HicA, a type II toxin-antitoxin system toxin from a Gammaproteobacteria bacterium, posed a problem of mixed chemistry. Its site combined nonpolar side chains, exposed strand backbone and charges of both signs, so a binder had to cover greasy surface while satisfying the polar groups beside it.

Target sequence: MAKPCTYRKLIKILKKHDSRFVIEEKRGKGSERMILHPDIDGREAAYPVKCHGEGTELRTGTVDAILRRFNLPKNLV

Starting 84-residue minibinder: QEFDFDFDPNMPFRDFLFYVGWIIRRIGGSRRIRREYRRIRRNYRRRIAANPPPPEDEDDEEYQEDREALRRILKKLKKRQKKQ

Backbone model:
Amino acid sequence: MAKPCTYRKLIKILKKHDSRFVIEEKRGKGSERMILHPDIDGREAAYPVKCHGEGTELRTGTVDAILRRFNLPKNLV
Amino acid sequence: QEFDFDFDPNMPFRDFLFYVGWIIRRIGGSRRIRREYRRIRRNYRRRIAANPPPPEDEDDEEYQEDREALRRILKKLKKRQKKQ
């Protein structure tokens, strides 16, 4: 089970691990973000996040699902 | 570029709802798909506005029905992408 962490910390960890991680922000809806990666097992992958500022704490269930979506080790966070 | 729409049964319902909505905005959906998605989203919004709000885990019967409906929408969206 992954530890809880803030949005800012998670994004920093992801980009340090793989610089190809990209964040897409929806125009006009500043709280909705999409984490994207161009190549997870040969396919593009995406995971949504609600973020109300850089200090938004992500639920452990969300962190777990993000790590599963991008095939990342649970100890990365 | 082909986008494979992954299904994760352990994904929190809120995250799954946003994921399906994002896909609809990117590739489009039929009127039926968009109508069904909006119904599910309204139902979710009503639930989280309750006091106290219900838990979001997947064992909740209310979320199980809507989670299955979202899964069906996701399958339809995958077919739609391949036709394009």

All structures and binding effects came from modelling and scoring interfaces, not from measurement. Each mutant was compared with the parent, the best binder up to that point.

## Mutant 1: D6E/D15Q

Binder loop residue Asp6 rested against target Arg69, while Asp15, in the first helix, hydrogen-bonded to target Tyr47 and Thr62. Predicted binding was weaker, and the parent stayed. Glu6 still reached Arg69, but the binder shifted and Gln15 only grazed target Pro48, Val49 and Lys50. The longer, neutral amide probably could not reproduce the aspartate's hydrogen bonds.

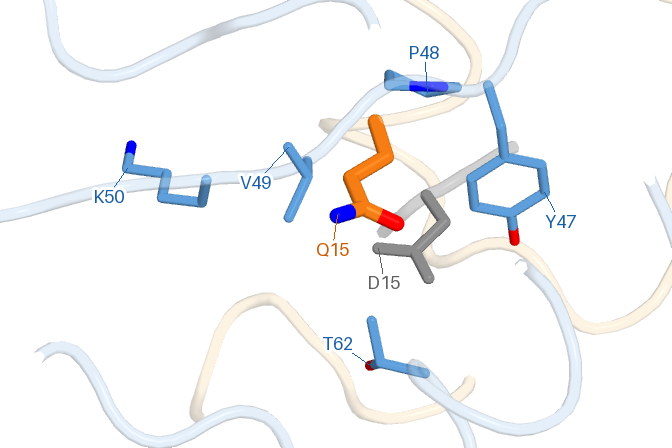
D15Q near target Tyr47, Pro48 and Thr62, with the old side chain gray, the new one orange and target residues blue. Here and below, any dashes link polar atoms that lie close in one sampled model; only those that persist from model to model count as bonds in the text.

## Mutant 2: Q1D/F18Y/E56Y

Binder Gln1 brushed target Pro38 and Glu44, helical Phe18 lay on target Pro48 and Lys50, and loop residue Glu56 paired with target Arg59. The modelled interface deteriorated. Tyr18 kept Pro48 and met target Glu32, but Asp1 and Tyr56 found no lasting partners. The lost salt bridge may have contributed, though the edits could not be separated.

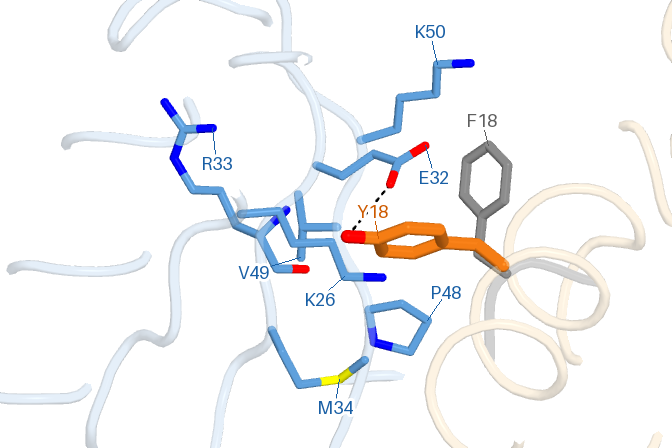
F18Y among target Glu32, Met34, Pro48 and Lys50.

## Mutant 3: E2R/D4S

In the binder's N-terminal loop, Glu2 had no stable contact and Asp4 formed a salt bridge with target Arg43. Predicted binding improved, and this mutant became the parent. Ser4 stayed against Arg43 and gained a backbone-to-backbone hydrogen bond with target Glu44. Arg2 touched both lightly, and binder Arg26 now paired with Glu44. Removing acids near Glu44 may have let the backbones approach, outweighing the lost ion pair.

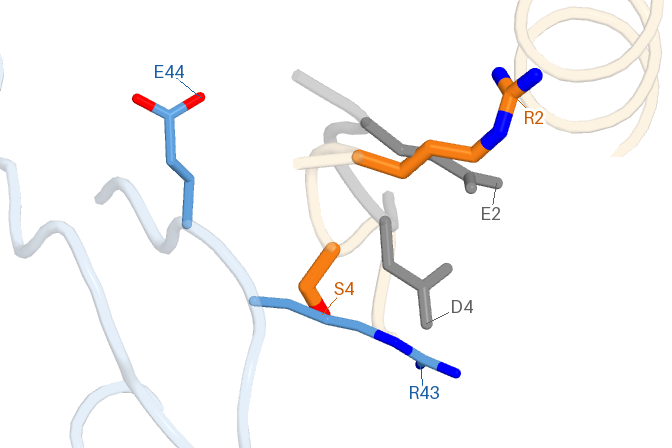
D4S and E2R beside target Arg43 and Glu44.

## Mutant 4: D8E/E56W

Binder Asp8 made a salt bridge from its loop to target Arg68, and Glu56 leaned on target Arg59. The edits were predicted to destabilize the complex severely. Neither new residue held a contact, and binder Asp15 lost its hydrogen bond to target Tyr47. Glutamate preserved the charge at position 8, so reach or loop geometry may have mattered, unless the bulky tryptophan was responsible.

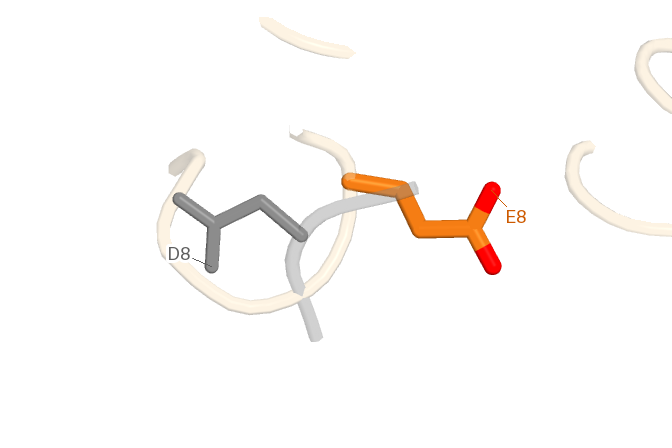
D8E, with the old binder laid onto the new pose and no target residue close enough to be drawn.

## Mutant 5: R2Y/Y19A

Binder Arg2 skimmed target Arg43 and Glu44, and Tyr19, in the first helix, lay against target Pro48 and Arg69. Predicted binding was much weaker. No reliable binding arrangement emerged, so new contacts could not be assigned. Alanine may have left a gap where the ring had been, but the loss of charge at position 2 was also a candidate.

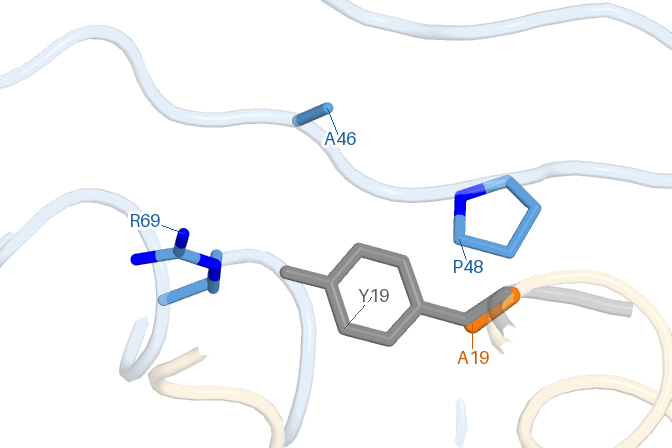
Y19A near target Ala46, Pro48 and Arg69.

## Mutant 6: D8Q/W22L

Binder Asp8 paired with target Arg68. Helical Trp22 covered target Met34, Leu36 and Ala46 and hydrogen-bonded to target Glu24. The modelled interface deteriorated sharply, leaving the binder's position uncertain. Leucine is hydrophobic but lacks the indole's breadth and its hydrogen-bond donor, so it plausibly covered this strand surface poorly. Glutamine also removed the charge at position 8.

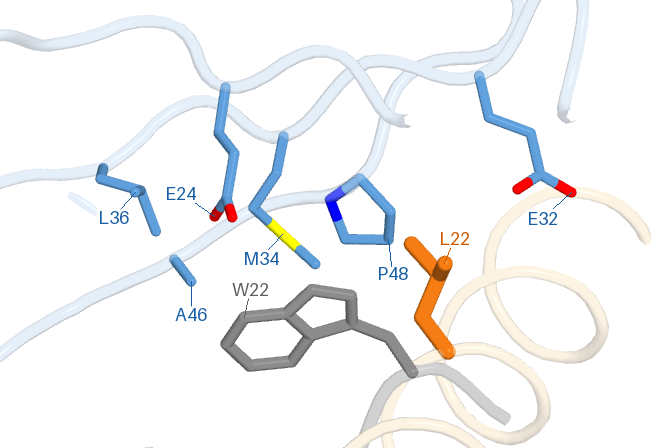
W22L facing target Glu24, Met34, Leu36 and Ala46.

## Mutant 7: M11Q/Y19Q

Binder Met11, in the loop before the first helix, packed against target Tyr47, and Tyr19 met target Pro48 and Arg69. Predicted binding fell steeply, and the model could not place the binder with confidence. Both edits put amides into packing positions, where shedding water probably cost more than any new bond repaid.

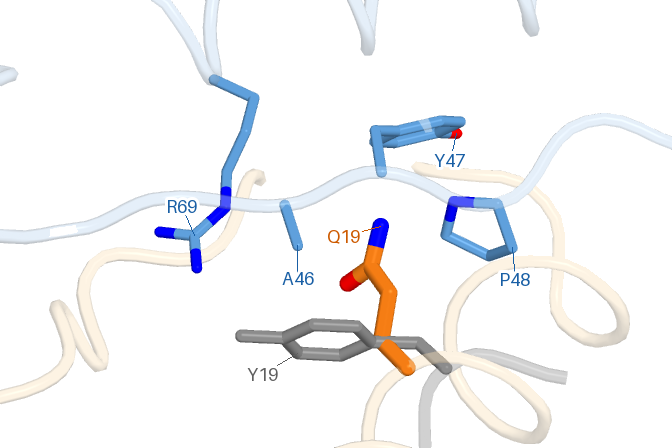
Y19Q near target Ala46, Tyr47, Pro48 and Arg69.

## Mutant 8: D15P/R26E

Within the binder's first helix, Asp15 hydrogen-bonded to target Tyr47 and Thr62, and Arg26 paired with target Glu44. This combination was predicted to destabilize the complex greatly, and no dependable pose was found. Proline could not supply those hydrogen bonds and may have strained the helix, while Glu26 would have turned attraction into repulsion.

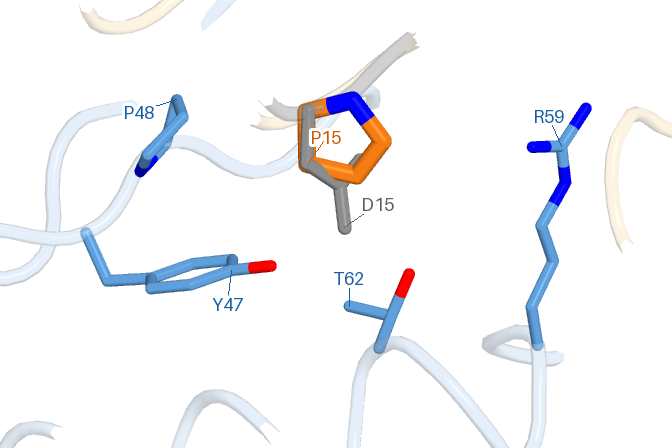
D15P, laid onto the parent's pose, near target Tyr47, Pro48 and Thr62.

## Mutant 9: D8W/M11V

Binder loop residues Asp8 and Met11 engaged target Arg68 and Tyr47, respectively. Predicted binding was greatly reduced, with the docking left unresolved. Tryptophan may have crowded the loop, and short, branched valine may have lacked methionine's flexible reach toward the tyrosine ring.

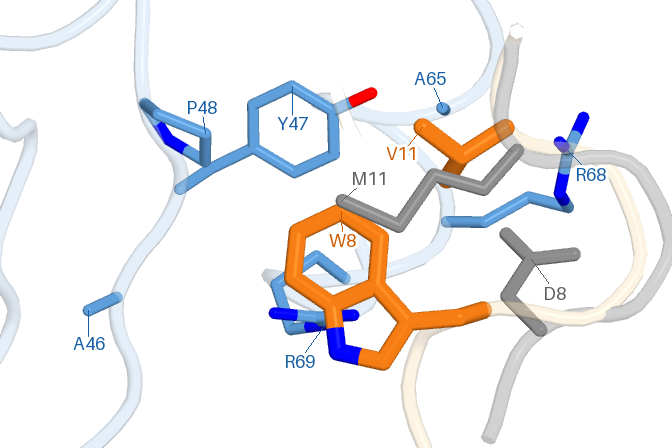
M11V and D8W, laid onto the parent's pose, near target Tyr47, Ala65, Arg68 and Arg69.

## Mutant 10: F3H/Y19E

Binder Phe3 lay along target Glu44, Ala45 and Ala46, while Tyr19 contacted target Pro48 and Arg69. The modelled interface deteriorated badly and settled on no trustworthy arrangement. Both replacements were more polar. Even with Arg69 nearby, a carboxylate at position 19 was probably costly to bury beside a proline.

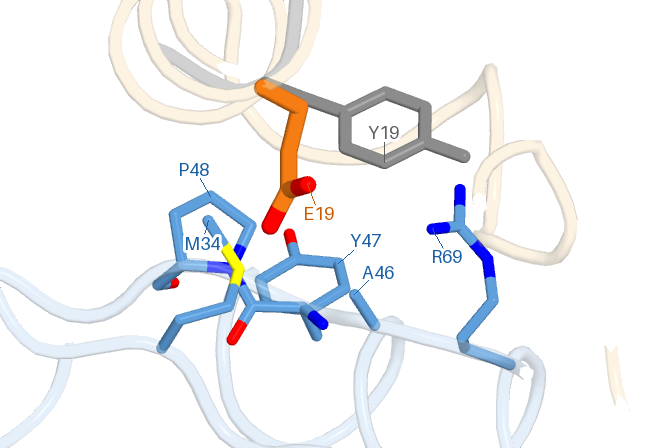
Y19E, laid onto the parent's pose, near target Met34, Pro48 and Arg69.

## Mutant 11: F3L/P12T

Binder Phe3 spanned target Glu44 through Ala46, and Pro12, just before the first helix, touched target Gly61. The edits were predicted to stabilize the complex, and both were carried forward. Leu3 packed on Glu44 alone, and Thr12 made no persistent contact. The binder shifted: its Asp8 left target Arg68 to hydrogen-bond with target Tyr47, while its Asp15 lost that bond. The contacts did not explain the gain, though a smaller side chain and a freer loop may have eased the fit.

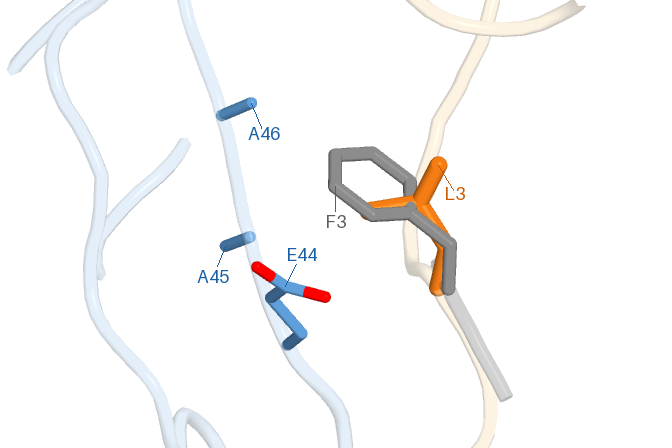
F3L beside target Glu44, Ala45 and Ala46.

## Mutant 12: D8P/Y19T/E68R

Binder Asp8 now hydrogen-bonded to target Tyr47, and Tyr19 packed on target Met34 and Pro48. Glu68, in the binder's third helix, had no regular target contact. Predicted binding was stronger, making this the new parent.

Pro8 nestled against target Ala65, Arg68 and Arg69, and binder Ser4, Asp6 and Phe7 all gained contacts with Arg69, the first two through backbone hydrogen bonds. Thr19 only brushed the target, and the binder's new Arg68 remained unengaged. Proline may have shaped the loop to fit the target helix. The ring at position 19 was thus dispensable here, so the earlier losses with alanine, glutamine and glutamate may have reflected their companion edits or the older pose.

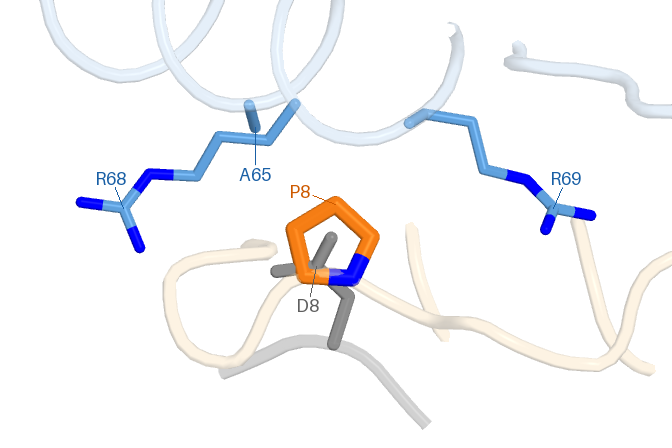
D8P against target Ala65, Arg68 and Arg69, with the old binder laid onto the new pose.

## Mutant 13: R2F/L3F

Binder Arg2 shared a backbone hydrogen bond with target Glu44, despite lying near the like charge of target Arg43, and Leu3 packed on Glu44. Predicted binding dropped markedly, and no credible pose remained. Adjacent rings may have disturbed the backbone pairing. Phenylalanine had been tolerated at position 3 in earlier parents, which cast some suspicion on the edit at position 2.

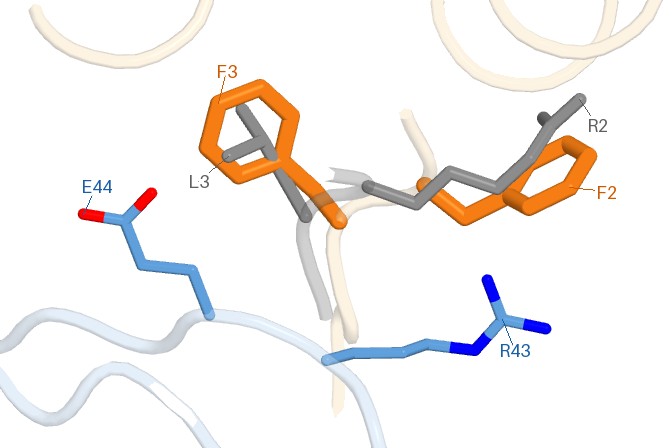
L3F and R2F, laid onto the parent's pose, beside target Arg43 and Glu44.

## Mutant 14: F7I/M11F

In the binder's loop, Phe7 rested on target Arg69 and Met11 on target Tyr47. The modelled interface deteriorated greatly, with no well-defined placement. Both positions stayed hydrophobic, which suggested that shape mattered: isoleucine offered arginine no flat aromatic face, and phenylalanine could not bend as methionine did.

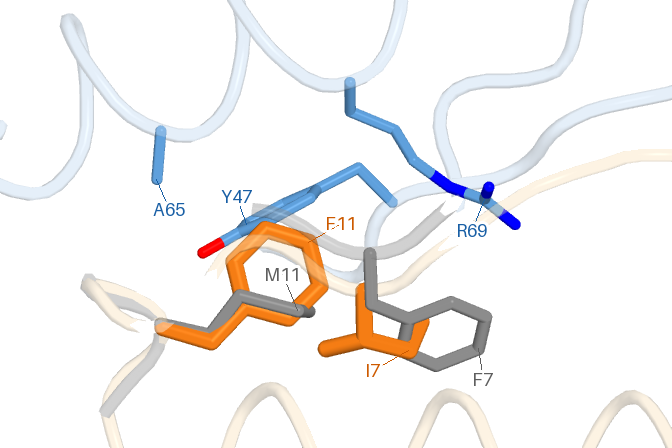
M11F and F7I, laid onto the parent's pose, near target Tyr47, Ala65 and Arg69.

## Mutant 15: D15L/R25Y/R26W

Binder Asp15 again hydrogen-bonded to target Tyr47 in this parent. Further along the helix, Arg25 sat near target Lys26 and Arg26 paired with target Glu44. Predicted binding was far weaker, and the pose was indeterminate. Any relief of repulsion at position 25 was probably outweighed by losing the hydrogen bond and salt bridge.

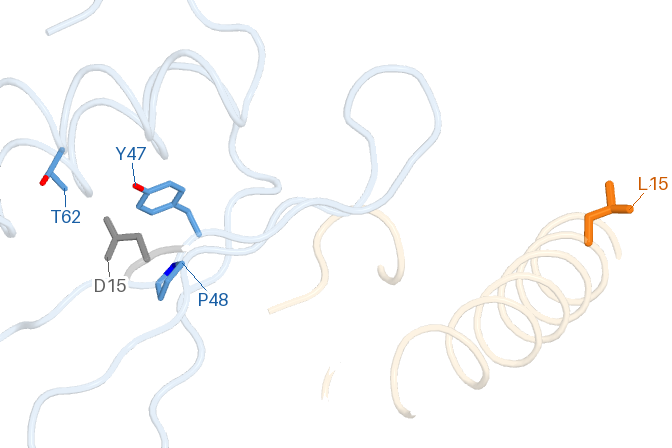
D15L, laid onto the parent's pose, near target Tyr47, Pro48 and Thr62.

## Mutant 16: P8N/N10P

Binder Pro8 fitted against target Ala65, Arg68 and Arg69, while Asn10 hydrogen-bonded to target Asp64 and touched Ala65. The edits were predicted to destabilize the complex strongly. The binder adopted a different pose, with Asn8 unengaged and Pro10 just grazing target Ser19. Moving the proline probably reshaped the loop, besides removing a donor for Asp64.

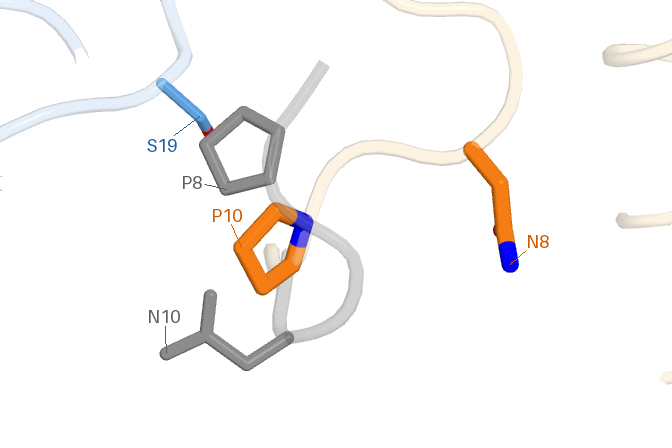
N10P and P8N with target Ser19, the old binder laid onto the new pose.

## Mutant 17: P9Y/N10D

Binder Pro9 made only glancing contact with target Arg68, and Asn10 hydrogen-bonded to target Asp64. Predicted binding was reduced by a wide margin. Tyr9 found no partner, although Asp10 formed a salt bridge with Arg68 and binder Trp22 regained its hydrogen bond to target Glu24. These gains apparently could not offset an acid near Asp64, a looser loop, or both.

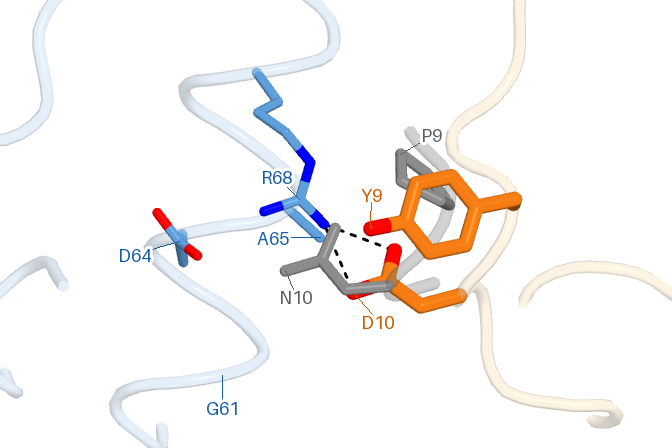
N10D and P9Y near target Asp64, Ala65 and Arg68.

## Mutant 18: R2Q/D15R/R25F

Binder Arg2 was backbone-bonded to target Glu44, Asp15 hydrogen-bonded to target Tyr47, and Arg25 lay near target Lys26. The modelled interface deteriorated heavily, yielding no convincing pose. Although two like-charge encounters were edited away, arginine at position 15 introduced bulk and positive charge near target Lys50, and probably could not replace the aspartate's bond.

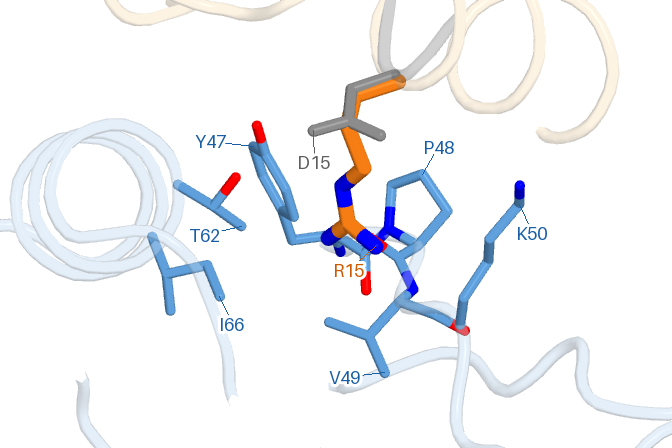
D15R, laid onto the parent's pose, near target Tyr47, Pro48, Lys50 and Thr62.

## What the site favored

The best design was mutant 12, which had accumulated E2R/F3L/D4S/D8P/P12T/Y19T/E68R. Its interface was modelled with confidence, and its predicted binding was far stronger than the starting design's.

Final sequence: QRLSFDFPPNMTFRDFLFTVGWIIRRIGGSRRIRREYRRIRRNYRRRIAANPPPPEDEDDEEYQEDRRALRRILKKLKKRQKKQ

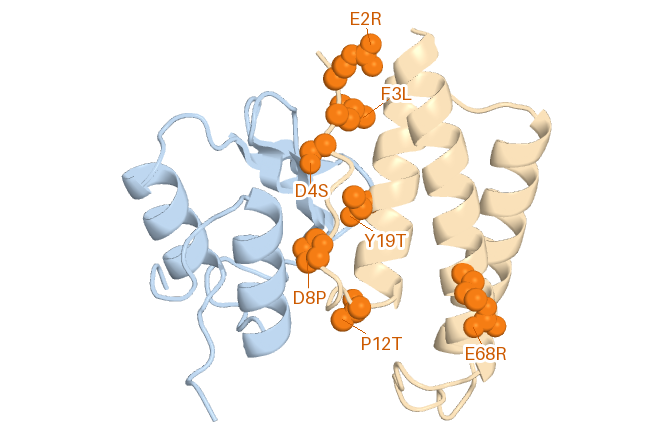
The final complex, with the target pale blue, the binder pale orange and side chains that differ from the start as orange spheres.

Because edits always came in groups, preferences at single positions remained inferences. The predictions favored an N-terminal segment whose backbone paired with target Glu44, with arginine at binder position 2, leucine at 3 and a small, neutral serine at 4. Along the target helix, they favored aromatic Phe7 on Arg69, rigid Pro8 against Ala65, Arg68 and Arg69, and Asn10 as a neutral donor to Asp64.

Target Tyr47 was best served by flexible, nonpolar Met11 and the short carboxylate of Asp15 on the binder. The binder's first helix also supplied Phe18 over target Pro48, broad Trp22 over target Met34, Leu36 and Ala46, and positive Arg26 for target Glu44. Threonine sufficed at binder position 19 in the final pose.

The predictions argued against replacing binder Asp15 or Met11, shrinking Trp22, removing the charge of Arg26, putting aromatics at position 2 or disturbing the loop at positions 8 to 10. Adding a salt bridge or removing a like-charge neighbor did not by itself ensure a gain, and the modelled complex appeared to depend more on backbone fit and side-chain shape.